Engineer: The target is the sensor histidine kinase TodS from Posidoniimonas corsicana, possibly just one domain of it.

Target sequence: MSTLLDYQMSRIATEHAATRTPRVLCIDDDPDIHTSIELALGRYDVAVEHSYYGMQGIVDALGQGPDLIISDVAMPNGDGRYLVENLRRNTATAQTPIIVLSGMRDPAIRSRLLRDGVNAFLPKPVRSTELIRQISEFIELRERDDR

Starting minibinder: SKVIDLTKLPLDEGIEIIEEYKKEQFELLKKNMEEYFKRPREAAGGNKGEKEKINKEKKELLEKLRKALEKYKKKVIEQLIKAHKEKQ

Where is the site?

Analyst: It spans the target's helical stretch around Met55, Val59 and Leu62, with Tyr53 beside it, the region from Tyr82 to Ala92, and the N-terminal segment. The binder presents two helices to it. All structures and effects here are computed predictions, judged at the interface, rather than measurements.

Engineer: The first variant has Pro40Leu and Glu57Leu. The binder's Pro40 grazes target Asn77, while Glu57 hydrogen-bonds to and rests on target Tyr53. What happens?

Analyst: Predicted binding is essentially unchanged, so the starting design stays. Leu40 packs against Asn77 and Leu57 against Tyr53, while the pose shifts and binder Phe37 leaves Tyr53. The Glu57 hydrogen bond seems dispensable in this setting.

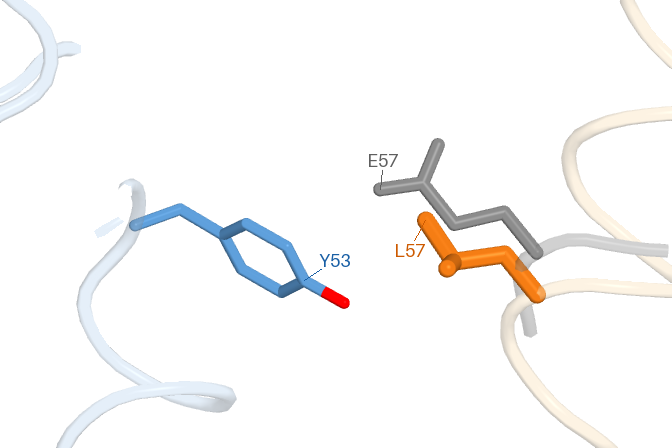
Glu57Leu beside target Tyr53, with the old side chain gray, the new one orange and target residues blue. In every panel, a dashed line is a polar contact in that particular model; the discussion ignores those that don't recur across predictions.

Engineer: What about Lys64Asn with Tyr72Asn? Lys64 lies on target Val59 and forms a salt bridge with Asp60. Tyr72 packs and hydrogen-bonds at target Thr91 and Ala92.

Analyst: This is expected to be a weaker binder. Asn64 loses the salt bridge. Asn72 hydrogen-bonds to the target's Leu62 backbone and keeps touching Ala92, but both it and binder Tyr21 lose Thr91. The shorter side chains probably lack the reach.

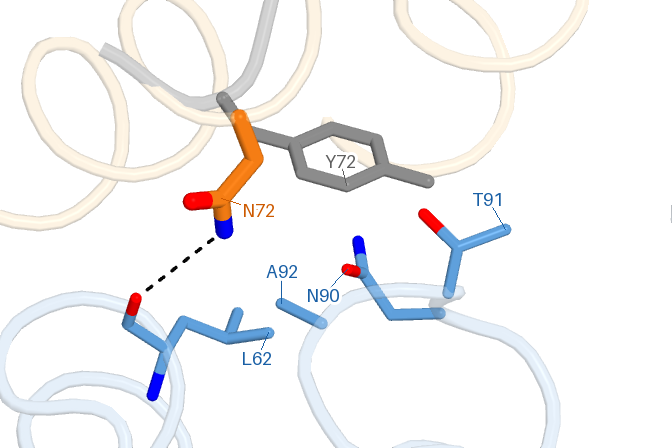
Tyr72Asn with target Leu62, Asn90, Thr91 and Ala92.

Engineer: And Val3Lys with Leu28Arg? Val3, in the binder's N-terminal loop, has no steady contact, and Leu28, in the first helix, brushes target Arg89.

Analyst: Predicted binding is stronger, making this the best design so far. Lys3 lightly touches target Leu4 and Gln8. Arg28 hydrogen-bonds to target Asn86 and packs against Arg89 despite their like charges. Its long, polar side chain may suit that polar edge, though either mutation could be responsible.

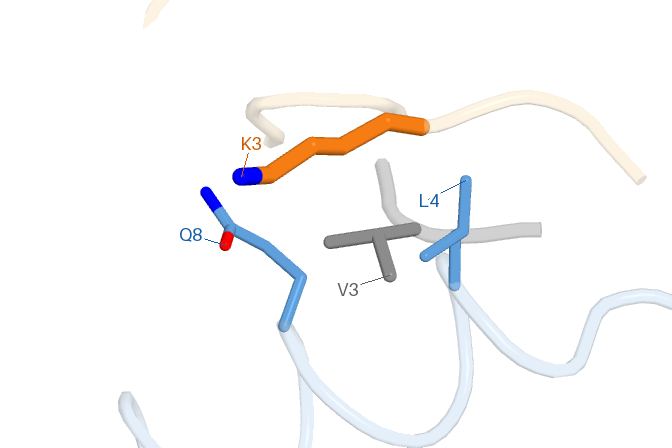
Val3Lys near target Leu4 and Gln8, with the old binder laid onto the new pose.

Engineer: On that background, what do Asp5Thr and Gln79Leu do? Asp5 skims target Gln8, and Gln79, in the second helix, rests on target Ile12.

Analyst: The pair is predicted to be harmless but no help, and is not kept. The pose shifts, Thr5 has no steady partner, and Leu79 moves onto target Gln8 and Arg11, apparently an even trade.

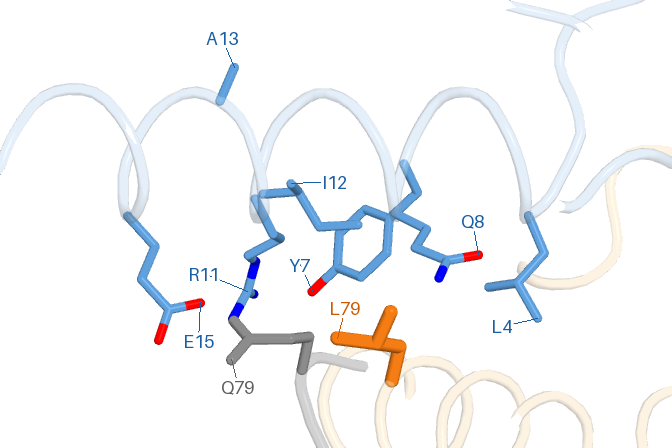
Gln79Leu with nearby target residues including Gln8, Arg11 and Ile12.

Engineer: How about Leu6Ile and Leu65Ile? Leu6 packs against target Ile12, and Leu65 against target Val59.

Analyst: Predicted binding is sharply reduced. Ile6 switches to target Leu5 and Ile65 stays on Val59, but binder Leu61 loses target Tyr53 and Gln56. Isoleucine branches close to the backbone, which may disturb the second helix's fit, although the loop mutation could also contribute.

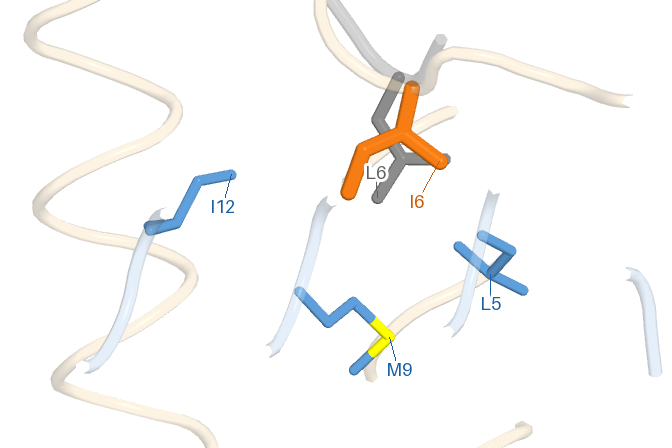
Leu6Ile with target Leu5, Met9 and Ile12.

Engineer: Next come Ile4Lys and Gln79His. Ile4 sits against target Leu5, and Gln79 against target Ile12.

Analyst: Predicted binding is about the same, and neither is carried forward. His79 keeps Ile12, while Lys4 only brushes target Ser2, Leu4 and Leu5. Binder Leu6 picks up Leu5, perhaps compensating.

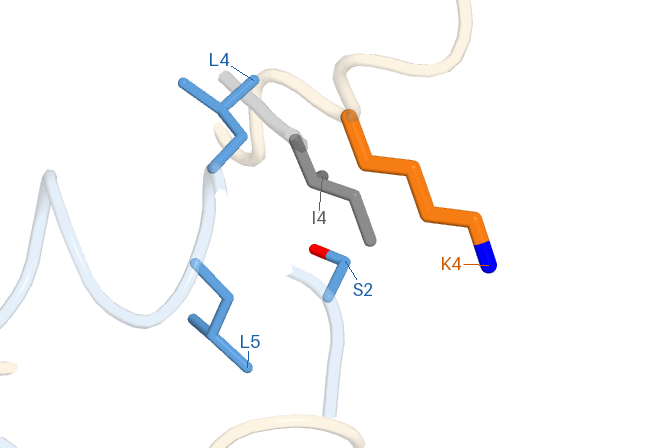
Ile4Lys with target Ser2, Leu4 and Leu5.

Engineer: What of Arg39Leu with Leu61Asp? Arg39 just reaches target Asn77. Leu61 nestles among target Tyr53, Met55, Gln56 and Val59.

Analyst: That is computed to be highly unfavorable, and no reliable binding arrangement emerges. The likelier cause is Asp61, since burying a charge in a largely hydrophobic patch costs it its surrounding water.

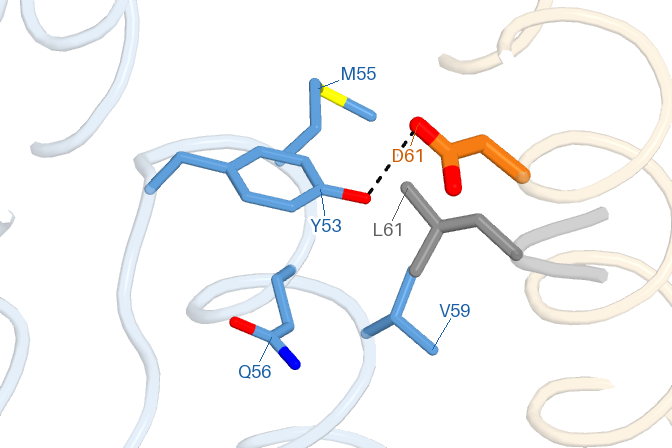
Leu61Asp with target Tyr53, Met55, Gln56 and Val59.

Engineer: Then Ser1Asn and Leu29Gln? Ser1 grazes target Leu4, and Leu29 packs against target Ile58 and Asn86.

Analyst: The variant is expected to be a much weaker binder. Asn1 grazes Leu4 as before. Gln29 gives up Ile58 and hydrogen-bonds to Asn86, while binder Arg28 and Asn32 lose their bonds to that residue. The amide probably sacrifices hydrophobic packing only to compete with its neighbors.

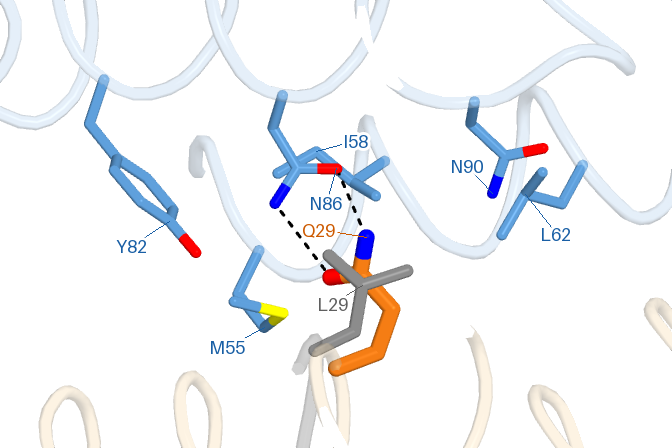
Leu29Gln with nearby target residues including Ile58 and Asn86.

Engineer: Consider Tyr36Ile with Leu69Phe. Tyr36 lies across target Tyr53, Met55 and Asn77, while Leu69 lightly touches target Leu62 and Asn90.

Analyst: Predicted binding is far weaker. Ile36 keeps Met55 but trades Tyr53 and Asn77 for target Asp79 and Tyr82. Phe69 packs against Leu62, and binder Tyr21 and Gln25 lose hydrogen bonds to the Thr91 backbone and Asn90, respectively. Removing one ring or crowding in another could each explain it.

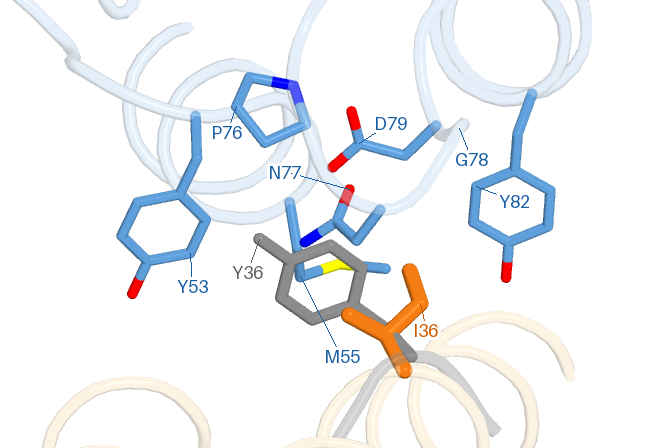
Tyr36Ile with nearby target residues including Tyr53, Met55, Asn77 and Tyr82.

Engineer: And Lys64Trp with Leu69Tyr? Lys64 contacts target Val59 and Asp60, and Leu69 is close to target Leu62 and Asn90.

Analyst: These are predicted to be very harmful, leaving the binder's placement uncertain. Tryptophan cannot form the salt bridge, and the large rings may not fit. Both variants with an aromatic at position 69 fare badly, though each carries another mutation.

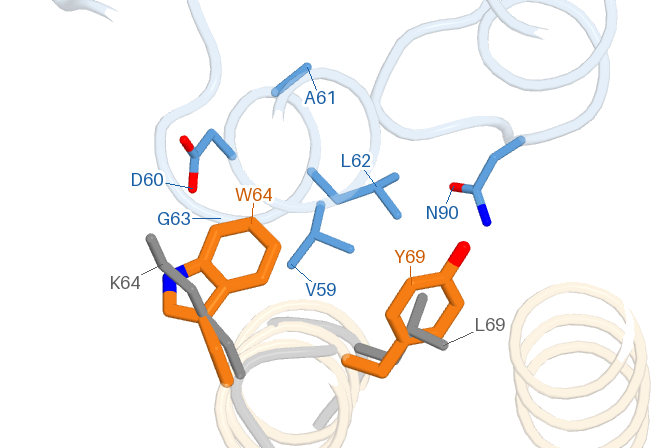
Lys64Trp and Leu69Tyr, laid onto the earlier design's pose, near target Val59, Asp60, Leu62 and Asn90.

Engineer: What about Glu57Ile and Tyr72Thr? Glu57 bonds to and packs against target Tyr53, and Tyr72 covers target Thr91 and Ala92.

Analyst: Predicted binding is greatly reduced. Ile57 hardly reaches Tyr53, which binder Leu61 also loses, and Thr72 merely skims target Leu62 and Ala92. Both new residues branch near the backbone and seem too short to maintain these contacts.

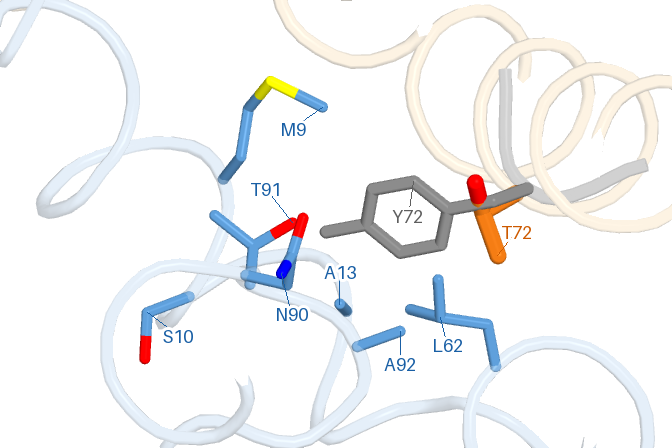
Tyr72Thr with nearby target residues including Leu62, Thr91 and Ala92.

Engineer: How does Glu57Arg with Leu65Ile fare? The original residues lie against target Tyr53 and Val59, respectively.

Analyst: It is computed to be strongly unfavorable, with no dependable pose. Leu65Ile now appears in two poor variants, suggesting that leucine's shape matters there, but the charge reversal at position 57 may add to the damage.

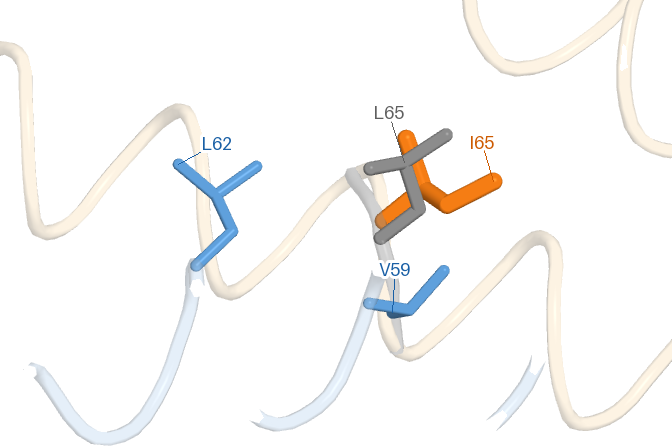
Leu65Ile with target Val59 and Leu62.

Engineer: Now Asn32Asp and Val76Leu. Asn32 hydrogen-bonds to target Tyr82 and Asn86 and packs against Tyr82. Val76 brushes target Met9, Ile12 and Ala13.

Analyst: Predicted binding is improved, and this becomes the best design so far. Asp32 keeps its Tyr82 contacts but not the Asn86 bond. Leu76 settles against Met9, while binder Ile4 gains target Tyr7 and binder Tyr21 gains target Leu4. Leucine's extra reach may help seat the target's N-terminal segment, though neither mutation is seen alone.

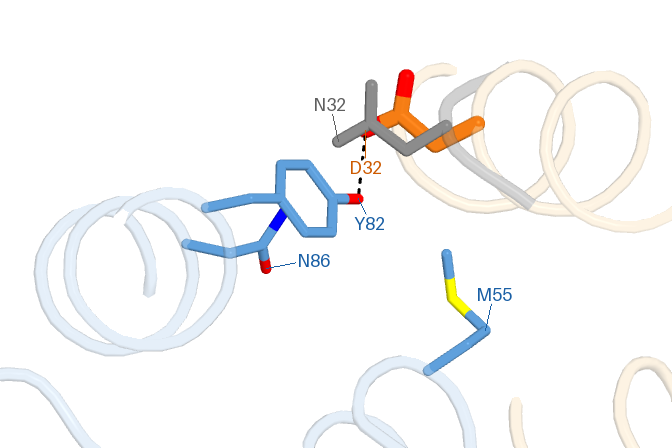
Asn32Asp with target Met55, Tyr82 and Asn86.

Engineer: From there, what do Arg28Tyr and Tyr36Lys do? Arg28 lies against target Arg89, and Tyr36 against target Tyr53, Met55 and Asn77.

Analyst: They give what is expected to be a far weaker binder. Tyr28 still packs against Arg89, without the like charge, but Lys36 abandons its old partners for target Tyr82. As with Tyr36Ile, losing the broad aromatic face is a plausible cause.

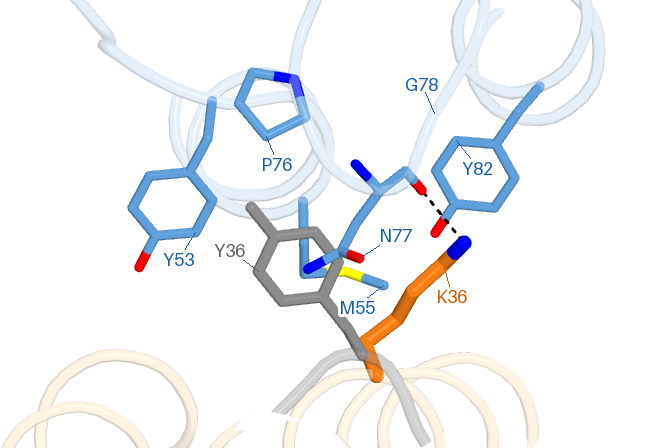
Tyr36Lys with nearby target residues including Tyr53, Met55, Asn77 and Tyr82.

Engineer: And Glu20Asp with Gln79Glu? Glu20 grazes target Met1, and Gln79 rests on target Ile12.

Analyst: Predicted binding is effectively unchanged, so neither is kept. Asp20 has no steady contact and Glu79 stays on Ile12. The pose shifts, shedding some packing on target Tyr7 and Gln8, which suggests this edge is forgiving.

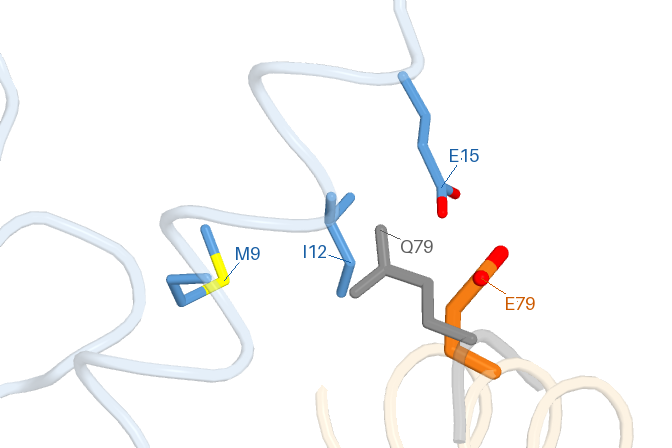
Gln79Glu with target Met9, Ile12 and Glu15.

Engineer: What about Tyr21Asn with Leu61Trp? Tyr21 packs against target Leu4 and Thr91 and hydrogen-bonds to Asn90 and Thr91. Leu61 sits among target Tyr53, Met55, Gln56 and Val59.

Analyst: The combination is predicted to be severely harmful, and no convincing complex forms. Asparagine is probably too short to replace the tyrosine, and tryptophan may overfill the space that leucine occupies.

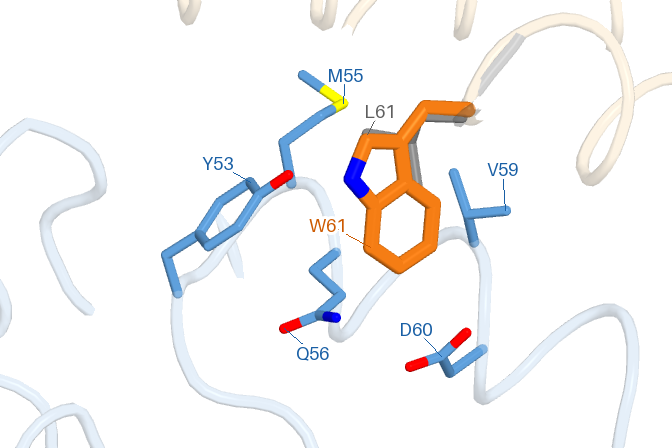
Leu61Trp, laid onto the earlier design's pose, with target Tyr53, Met55, Gln56, Val59 and Asp60.

Engineer: And Arg28Asn with Tyr72Asn? Arg28 leans on target Arg89, and Tyr72 packs and hydrogen-bonds at target Thr91 and Ala92.

Analyst: Predicted binding is weaker. Asn28 has no steady partner, and Asn72 again bonds to the target's Leu62 backbone instead of Thr91. The pose shifts, losing packing on target Tyr7 and Gln8. That backbone bond seems a poor substitute for tyrosine's contacts.

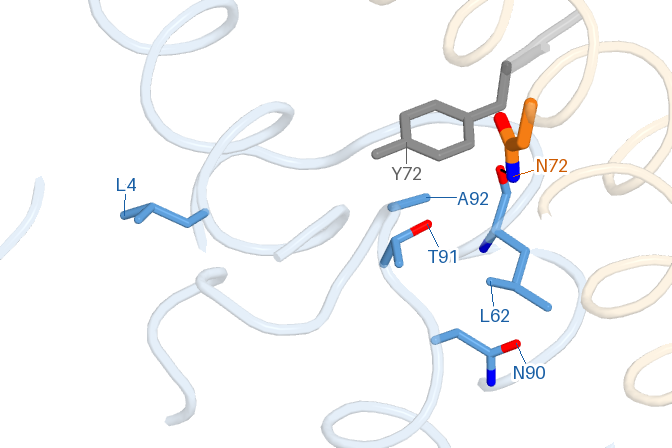
Tyr72Asn with target Leu4, Leu62, Asn90, Thr91 and Ala92.

Engineer: Which design comes out best overall?

Analyst: The one carrying Val3Lys, Leu28Arg, Asn32Asp and Val76Leu. It is expected to be a stronger binder than the starting design, and its interface is predicted with confidence.

Final sequence: SKKIDLTKLPLDEGIEIIEEYKKEQFERLKKDMEEYFKRPREAAGGNKGEKEKINKEKKELLEKLRKALEKYKKKLIEQLIKAHKEKQ

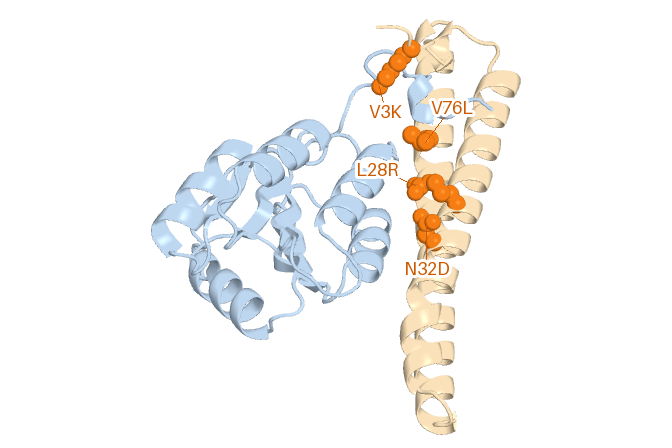
The final complex, with the target pale blue, the binder pale orange and side chains that differ from the start as orange spheres.

Engineer: So what does this target want from a binder?

Analyst: The predictions favor a leucine core, with binder Leu29, Leu61 and Leu65 against target Ile58, Met55 and Val59. Tyrosines flank it: Tyr36 over target Tyr53 and Met55, and Tyr21 and Tyr72 packing and hydrogen-bonding around target Thr91. They also favor Lys64 paired with target Asp60, Arg28 along target Arg89, Asp32 bonded to target Tyr82, and Leu76 reaching target Met9. Binder position 79 accepts varied side chains.

Because the mutations come in pairs, individual roles remain inferences. Still, the predictions argue against polar or charged residues in the leucine core, isoleucine at binder position 65, bulky rings at 61, 64 or 69, and replacing those tyrosines with nonaromatic side chains.